# Recognition of a DUF6455 Domain-Containing Protein by a Helical Minibinder

The target is a DUF6455 domain-containing protein from Hyphomicrobiales.

Target sequence: MGIFARIADRMDRQSGLMGAMLKRRHVDLENLVGAGSDMQMGAAIRSCMACRSSGECQNWLESDDGTEPDFCPNARFFDQYAK

Starting binder sequence: SKTEAILKLAKILENNAEKIIKDGSKEEKIFMYKILGVFEEMAEENDSEEAIEIFRRAKKKLAKS

A model of the two together, with the target as the first chain:
Amino acid sequence: MGIFARIADRMDRQSGLMGAMLKRRHVDLENLVGAGSDMQMGAAIRSCMACRSSGECQNWLESDDGTEPDFCPNARFFDQYAK
Amino acid sequence: SKTEAILKLAKILENNAEKIIKDGSKEEKIFMYKILGVFEEMAEENDSEEAIEIFRRAKKKLAKS
Repeated sequence: MGIFARIADRMDRQSGLMGAMLKRRHVDLENLVGAGSDMQMGAAIRSCMACRSSGECQNWLESDDGTEPDFCPNARFFDQYAK
Repeated sequence: SKTEAILKLAKILENNAEKIIKDGSKEEKIFMYKILGVFEEMAEENDSEEAIEIFRRAKKKLAKS
């Protein structure tokens, strides 16, 4: 497996986790269309791409135990746009 | 409505994709391409055809960059 295949596999996993977090944290799509959201969305995407806590993220998403996702670099972003 | 919100989100993400095409690394382009795919699926689940087209268009631009 080449280095680009490993990079692509990581990006596929990280983007899936970001999508799942958006759903699980109940991010309100109508809140995301406000002024400044482009920059915050871009920053959130970059944070998930560089995230070193994806294992904890996966475990948290699978557990559904109602705890706060303290490991997540985007916790504030999700809280800001959550319903 | 969900359809209106999805359409607005598609425009926001297309804007972010344009910035990544212009100034992004290869890794950022790959990540954005995958993110657009996730939201395209959400638009398909809601039959939001205009949003689907925007997501597909943005993905094509990224693939060319």

Every structure and every binding outcome described here was computed, and none was measured in the laboratory.

1. If p.Glu28Tyr and p.Phe31Ile are applied to the starting binder, the first parent, binding is predicted to go down. Both residues lie on the binder's helix 2. In the parent, Glu28 forms a salt bridge with target Arg46 and rests against Met49, while Phe31 sits among target Met11, Gln14, Ser15, Ile45, Cys48 and Met49. The model places neither new side chain reliably. One likely reason is that tyrosine has no negative charge to offer Arg46, though the loss cannot be divided between the two mutations. The parent is kept.

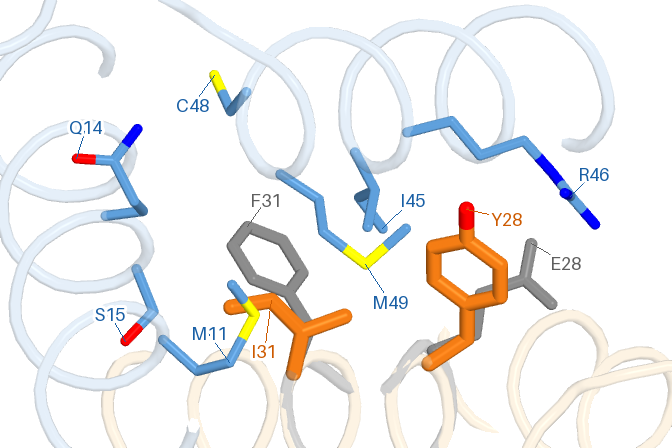
Binder p.Glu28Tyr and p.Phe31Ile laid onto the parent's pose, with the old side chains gray, the new ones orange, and target residues including Met11, Ile45, Arg46 and Met49 blue. The close-ups each come from a single predicted structure, whose polar contacts are dashed; the text follows the consensus of the predictions, so the two can differ.

2. Flagging p.Glu28Asp with p.Ile30Met: probably indistinguishable from the parent, by prediction. Asp28 keeps the negative charge on a shorter side chain; it only grazes target Met49, and the salt bridge to Arg46 is no longer seen. Ile30, also on helix 2, touches target Met11 in the parent, whereas Met30 lies against Ile7 and Ala8. A loss at one position may be offsetting a gain at the other, but the pair cannot settle this. The parent stays as it was.

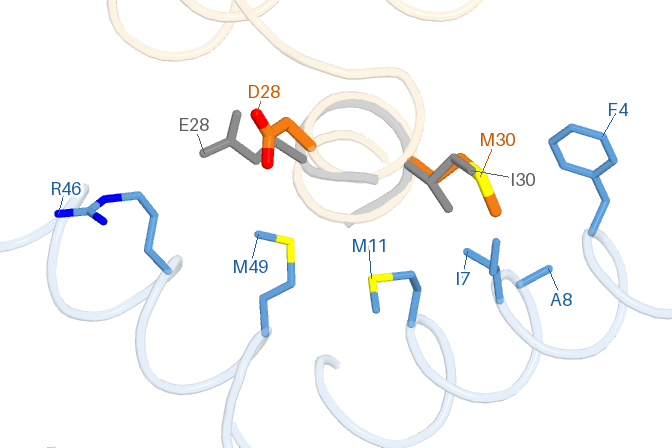
Binder p.Glu28Asp and p.Ile30Met, with target Phe4, Ile7, Ala8, Met11, Arg46 and Met49.

3. Relative to the parent, p.Glu27Leu and p.Ile30Met are predicted to strengthen the association with the target. Glu27, on helix 2, lies against target Ile7; Leu27 turns to Met11 instead. Met30 again exchanges Met11 for Ile7 and Ala8, and binder Lys34 gains a contact with Met11. The likely benefit is that an uncharged, greasy leucine suits this nonpolar patch better than a charged glutamate, although the methionine may contribute too. Both mutations are carried forward in a new parent.

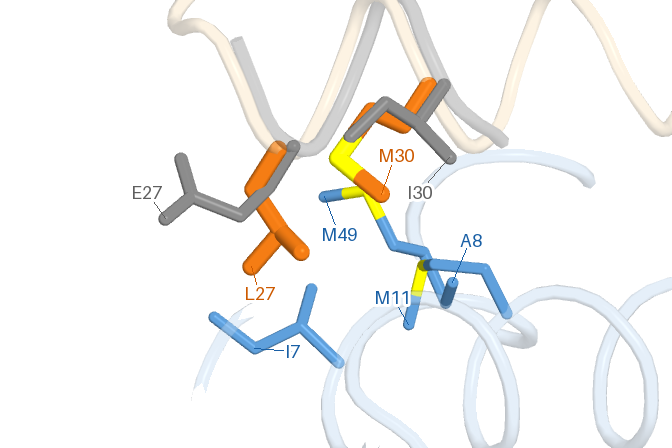
Binder p.Glu27Leu and p.Ile30Met, with target Ile7, Ala8, Met11 and Met49.

4. Against the parent, p.Phe39Leu with p.Glu45Asp is predicted to leave a much poorer binder. Both positions are toward the end of helix 2. Phe39 packs against target Leu22, and Glu45 forms a salt bridge with target Lys23. The model gives no trustworthy position for either replacement. Leucine is smaller than phenylalanine and aspartate shorter than glutamate, so both contacts may suffer from lost reach, but which matters more is unresolved. The parent is retained.

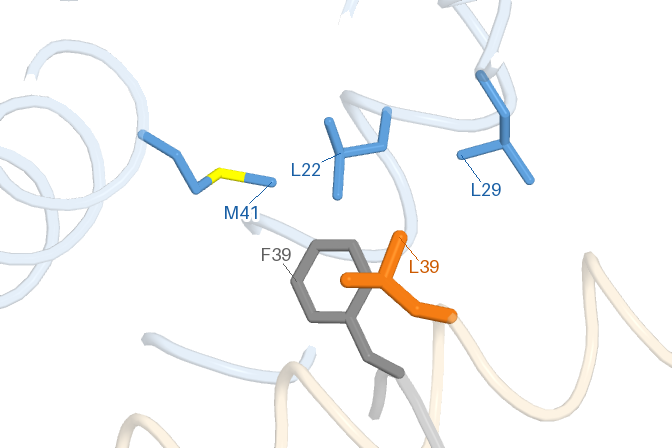
Binder p.Phe39Leu, with target Leu22, Leu29 and Met41.

5. If p.Leu9Tyr and p.Leu27Phe are applied to the parent, binding is predicted to go down sharply. Leu9, on helix 1, packs against target Leu32; Leu27, on helix 2, packs against target Met11. Neither aromatic replacement settles into a dependable modelled position. Both are bulkier than leucine, so crowding is a plausible cause, but the two sites were changed together and cannot be ranked. The parent does not change.

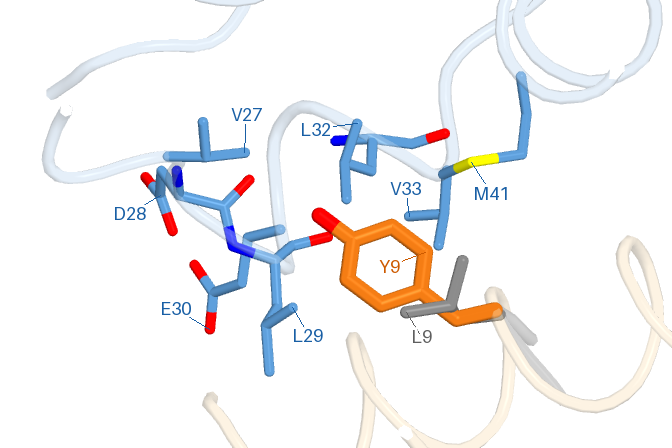
Binder p.Leu9Tyr laid onto the parent's pose, with target Val27, Asp28, Leu29, Glu30, Leu32, Val33 and Met41.

6. Flagging p.Lys2Leu with p.Phe31Ile: probably much looser than the parent, by prediction. Lys2, at the start of helix 1, has only a marginal contact with target Glu30. Phe31 holds the same broad set of target neighbors as before, from Met11 to Met49. Once more the new side chains have no reliable placement. Isoleucine lacks the aromatic ring that fills this site, a possible reason for the loss, though Lys2 changed as well. The parent stands.

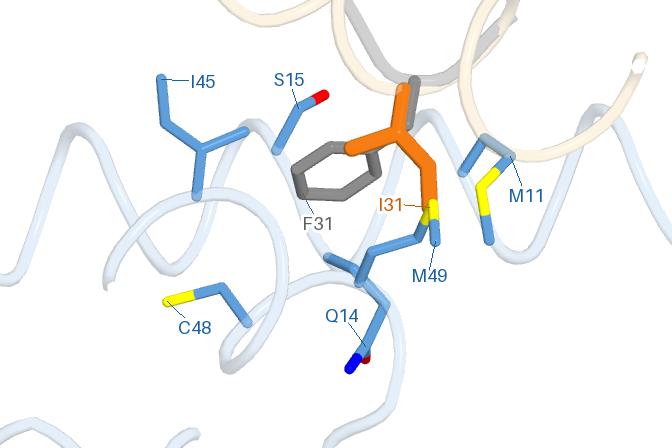
Binder p.Phe31Ile laid onto the parent's pose, with target Met11, Gln14, Ser15, Ile45, Cys48 and Met49.

7. Relative to the parent, p.Asn16Ile, p.Glu41Lys and p.Glu44Lys together are predicted to strengthen the association with the target greatly. Asn16, on helix 1, makes only faint contact with target Asp38 and Gly42; Ile16 packs against Met41. Positions 41 and 44, on helix 2, have no steady target contact before or after. Elsewhere, Leu27 gains Met49 and Met30 gains Met11. Nonpolar isoleucine is a natural partner for Met41, but a contribution from the lysines cannot be excluded. All three mutations are carried forward.

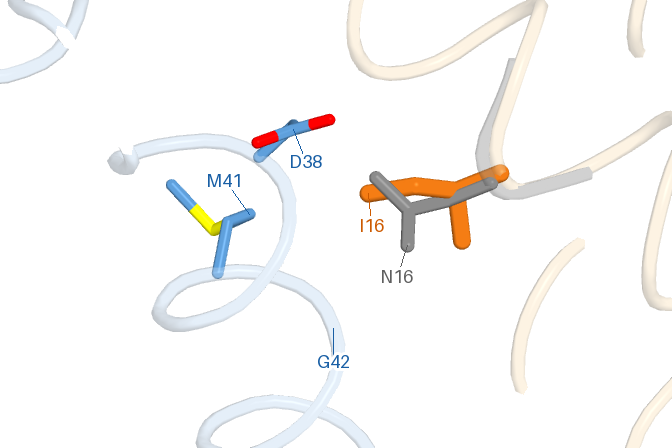
Binder p.Asn16Ile, with target Asp38, Met41 and Gly42.

8. Against the parent, p.Ile20Thr with p.Met30Ile is predicted to leave a poorer binder. Ile20, on helix 1, lightly touches target Arg46, and Thr20 has no steady contact. On helix 2, Ile30 keeps Met11 but gives up Ile7 and Ala8, perhaps because it is less extended than methionine. Two contacts away from the mutations also vanish: Leu13 with Met41, and the salt bridge from Glu28 to Arg46. The shares of the two mutations remain unknown. The parent is kept.

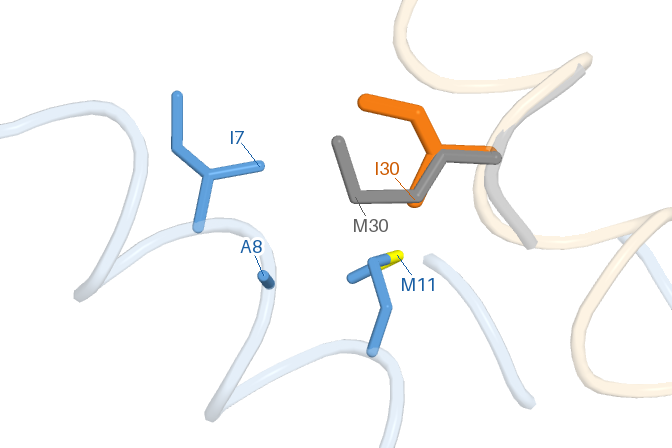
Binder p.Met30Ile, with target Ile7, Ala8 and Met11.

9. If p.Ile20Gln and p.Val38His are applied to the parent, binding is predicted to go down sharply. Ile20 has its slight contact with target Arg46, and Val38, on helix 2, packs against target Ser15. Neither new side chain can be placed with confidence. Histidine is larger and more polar than valine, so it may fit poorly beside Ser15, but the glutamine could be equally at fault. The parent remains in place.

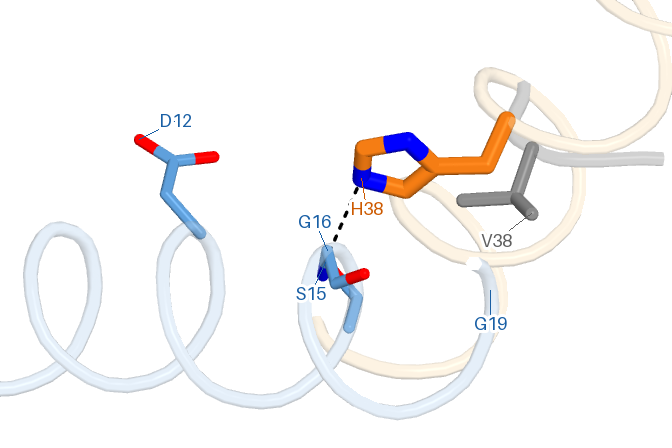
Binder p.Val38His, with target Asp12, Ser15, Gly16 and Gly19.

10. Flagging p.Leu27Glu, p.Met30Ile and p.Lys41Glu: probably looser than the parent, by prediction. Leu27 packs against target Met11 and Met49, whereas Glu27 merely brushes Ile7, Met11 and Met49. Ile30 again holds Met11 without Ile7 or Ala8. Position 41 has no steady target contact with either residue. A charged side chain beside two methionines is a reasonable suspect, but three changes arrived together. The parent is unchanged.

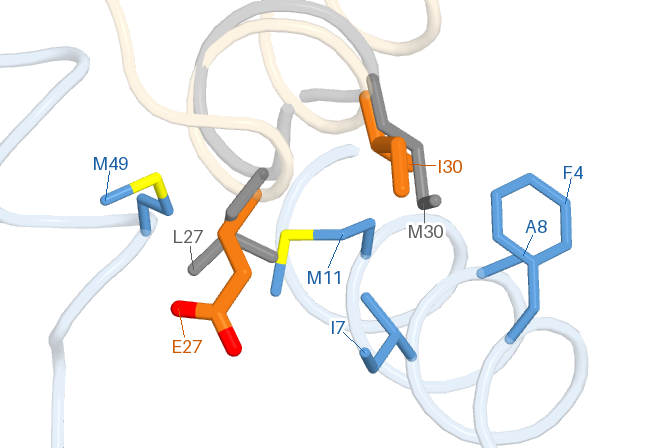
Binder p.Leu27Glu and p.Met30Ile, with target Phe4, Ile7, Ala8, Met11 and Met49.

11. Relative to the parent, p.Ile20Met and p.Ile35Leu are predicted to weaken the association with the target. The contacts do not explain this. Met20 still only skims the target, now at Ile45 as well as Arg46. Leu35, on helix 2, keeps all three of its parent's neighbors, target Ser15, Met18 and Ile45. Contacts even appear elsewhere: Leu9 with Val33, Ile16 with Ile45, and Lys34 with Ala8. The parent is retained.

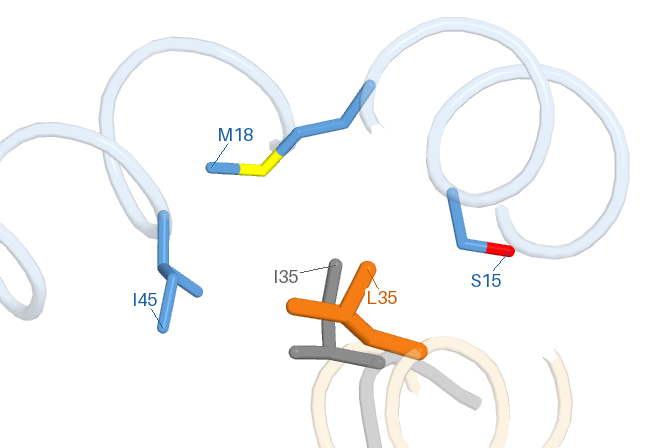
Binder p.Ile35Leu, with target Ser15, Met18 and Ile45.

12. Against the parent, p.Met32Leu with p.Lys34Arg is predicted to leave the binder essentially unchanged. Both positions are on helix 2. Met32 packs against target Ile45, which Leu32 only grazes, and the contact of Leu13 with Met41 is lost. Arg34 preserves everything Lys34 does: packing on Met11 and Asp12, and the salt bridge with Asp12. Since both residues are long and positively charged, that conservation is unsurprising. The parent stays.

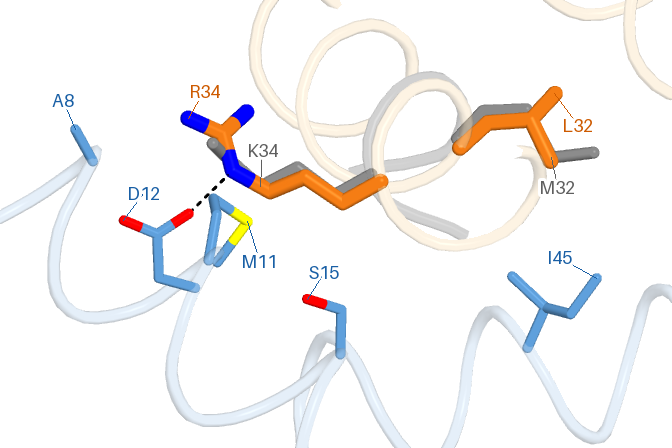
Binder p.Met32Leu and p.Lys34Arg, with target Ala8, Met11, Asp12, Ser15 and Ile45.

13. If p.Leu7Arg and p.Lys26Phe are applied to the parent, binding is predicted to go up. Position 7, on helix 1, has no steady target contact as leucine or as arginine. Lys26, at the start of helix 2, also lacks one in the parent, but Phe26 packs against target Phe4. Pairing two aromatic side chains is a plausible source of the gain, though a part for Arg7 cannot be ruled out. Both mutations are carried forward.

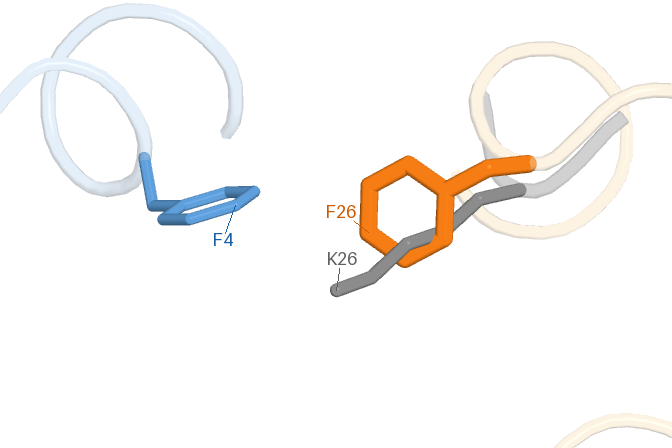
Binder p.Lys26Phe, with target Phe4.

14. Flagging p.Leu27Glu with p.Asn46His: probably indistinguishable from the parent, by prediction. Glu27 again reduces firm packing on target Met11 and Met49 to light touches there and at Ile7. His46, near the end of helix 2, grazes target Leu29, where Asn46 has no steady contact. On helix 1, the backbone of Lys2 gains a hydrogen bond to Glu30, while Ala5 loses Leu29. These small gains may balance the weaker packing at position 27. The parent does not change.

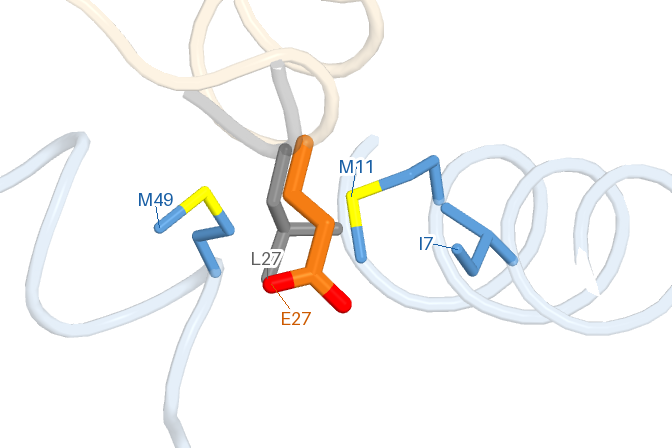
Binder p.Leu27Glu, with target Ile7, Met11 and Met49.

15. Relative to the parent, p.Leu9Ala and p.Phe55Leu are predicted to weaken the association with the target greatly. Leu9 packs against target Leu32; the much smaller Ala9 meets Leu29 instead. Position 55, on helix 3, has no steady target contact in either form, and Met42 gains one with Lys23. Lost nonpolar bulk at position 9 is a likely contributor, but the change at 55 leaves some doubt. The parent is kept.

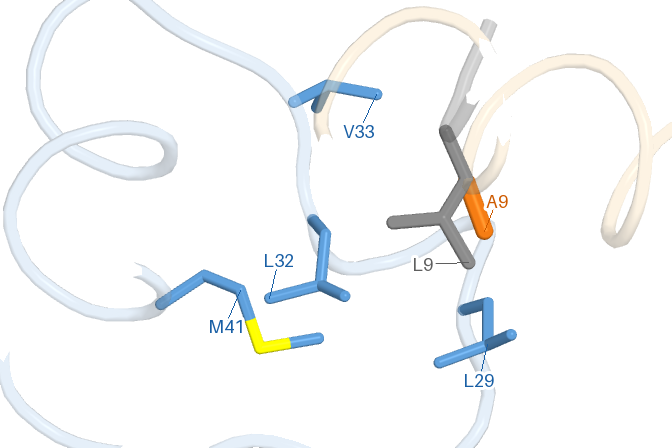
Binder p.Leu9Ala, with target Leu29, Leu32, Val33 and Met41.

16. Against the parent, p.Ile16Tyr with p.Phe39Val is predicted to leave a much poorer binder. Tyr16 exchanges target Met41 for Gly42 and Ile45 and adds a hydrogen bond to Arg46. Val39 has no steady contact, so Leu22 loses its aromatic partner, perhaps because valine is too small. Leu9 gains Leu29, Lys19 a salt bridge with Asp38, and Leu27 touches Ile7; but Leu27 loses Met11 and Met49, and Glu28 its salt bridge with Arg46. New polar contacts evidently do not guarantee a better prediction. The parent stands.

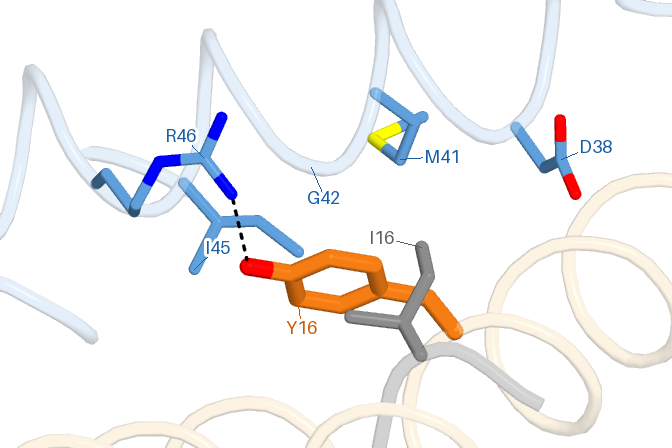
Binder p.Ile16Tyr, with target Asp38, Met41, Gly42, Ile45 and Arg46.

The overall best design is therefore the parent established in step 13, predicted to bind far better than the starting binder. It carries Arg7, Ile16, Phe26, Leu27, Met30, Lys41 and Lys44.

Final binder sequence: SKTEAIRKLAKILENIAEKIIKDGSFLEKMFMYKILGVFEKMAKENDSEEAIEIFRRAKKKLAKS

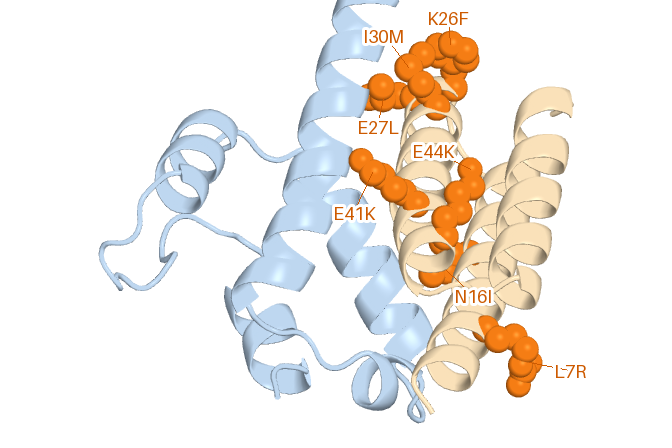
The whole final complex, with the target pale blue, the binder pale orange, and side chains that differ from the start shown as orange spheres.

**What this target wants from a binder**

The predictions favor a mostly nonpolar face spread over two helices, with charges only where the target answers them. On helix 1, Leu9 suits target Leu32: both a larger and a much smaller residue there accompany large predicted losses. Ile16 suits Met41 better than asparagine or tyrosine appears to.

On helix 2, Phe26 can meet Phe4, and Met30 can span Ile7, Ala8 and Met11. Leucine at 27 packs well on Met11 and Met49, but glutamate there coincides with one loss and one unchanged result, so the preference is modest. Phe31 and Phe39 look best left aromatic, since every smaller replacement accompanies a loss. Val38 beside Ser15 should probably stay small and nonpolar.

Charge matters at the edges. A negative residue at 28 faces Arg46, Glu45 faces Lys23, and a long positive residue at 34, lysine or arginine, faces Asp12. It seems wise to avoid uncharged residues at 28, and to be cautious at Ile20, where all three replacements tried accompany losses despite its slight contact. Because the mutations were always made in groups, these are preferences to test singly, not settled rules.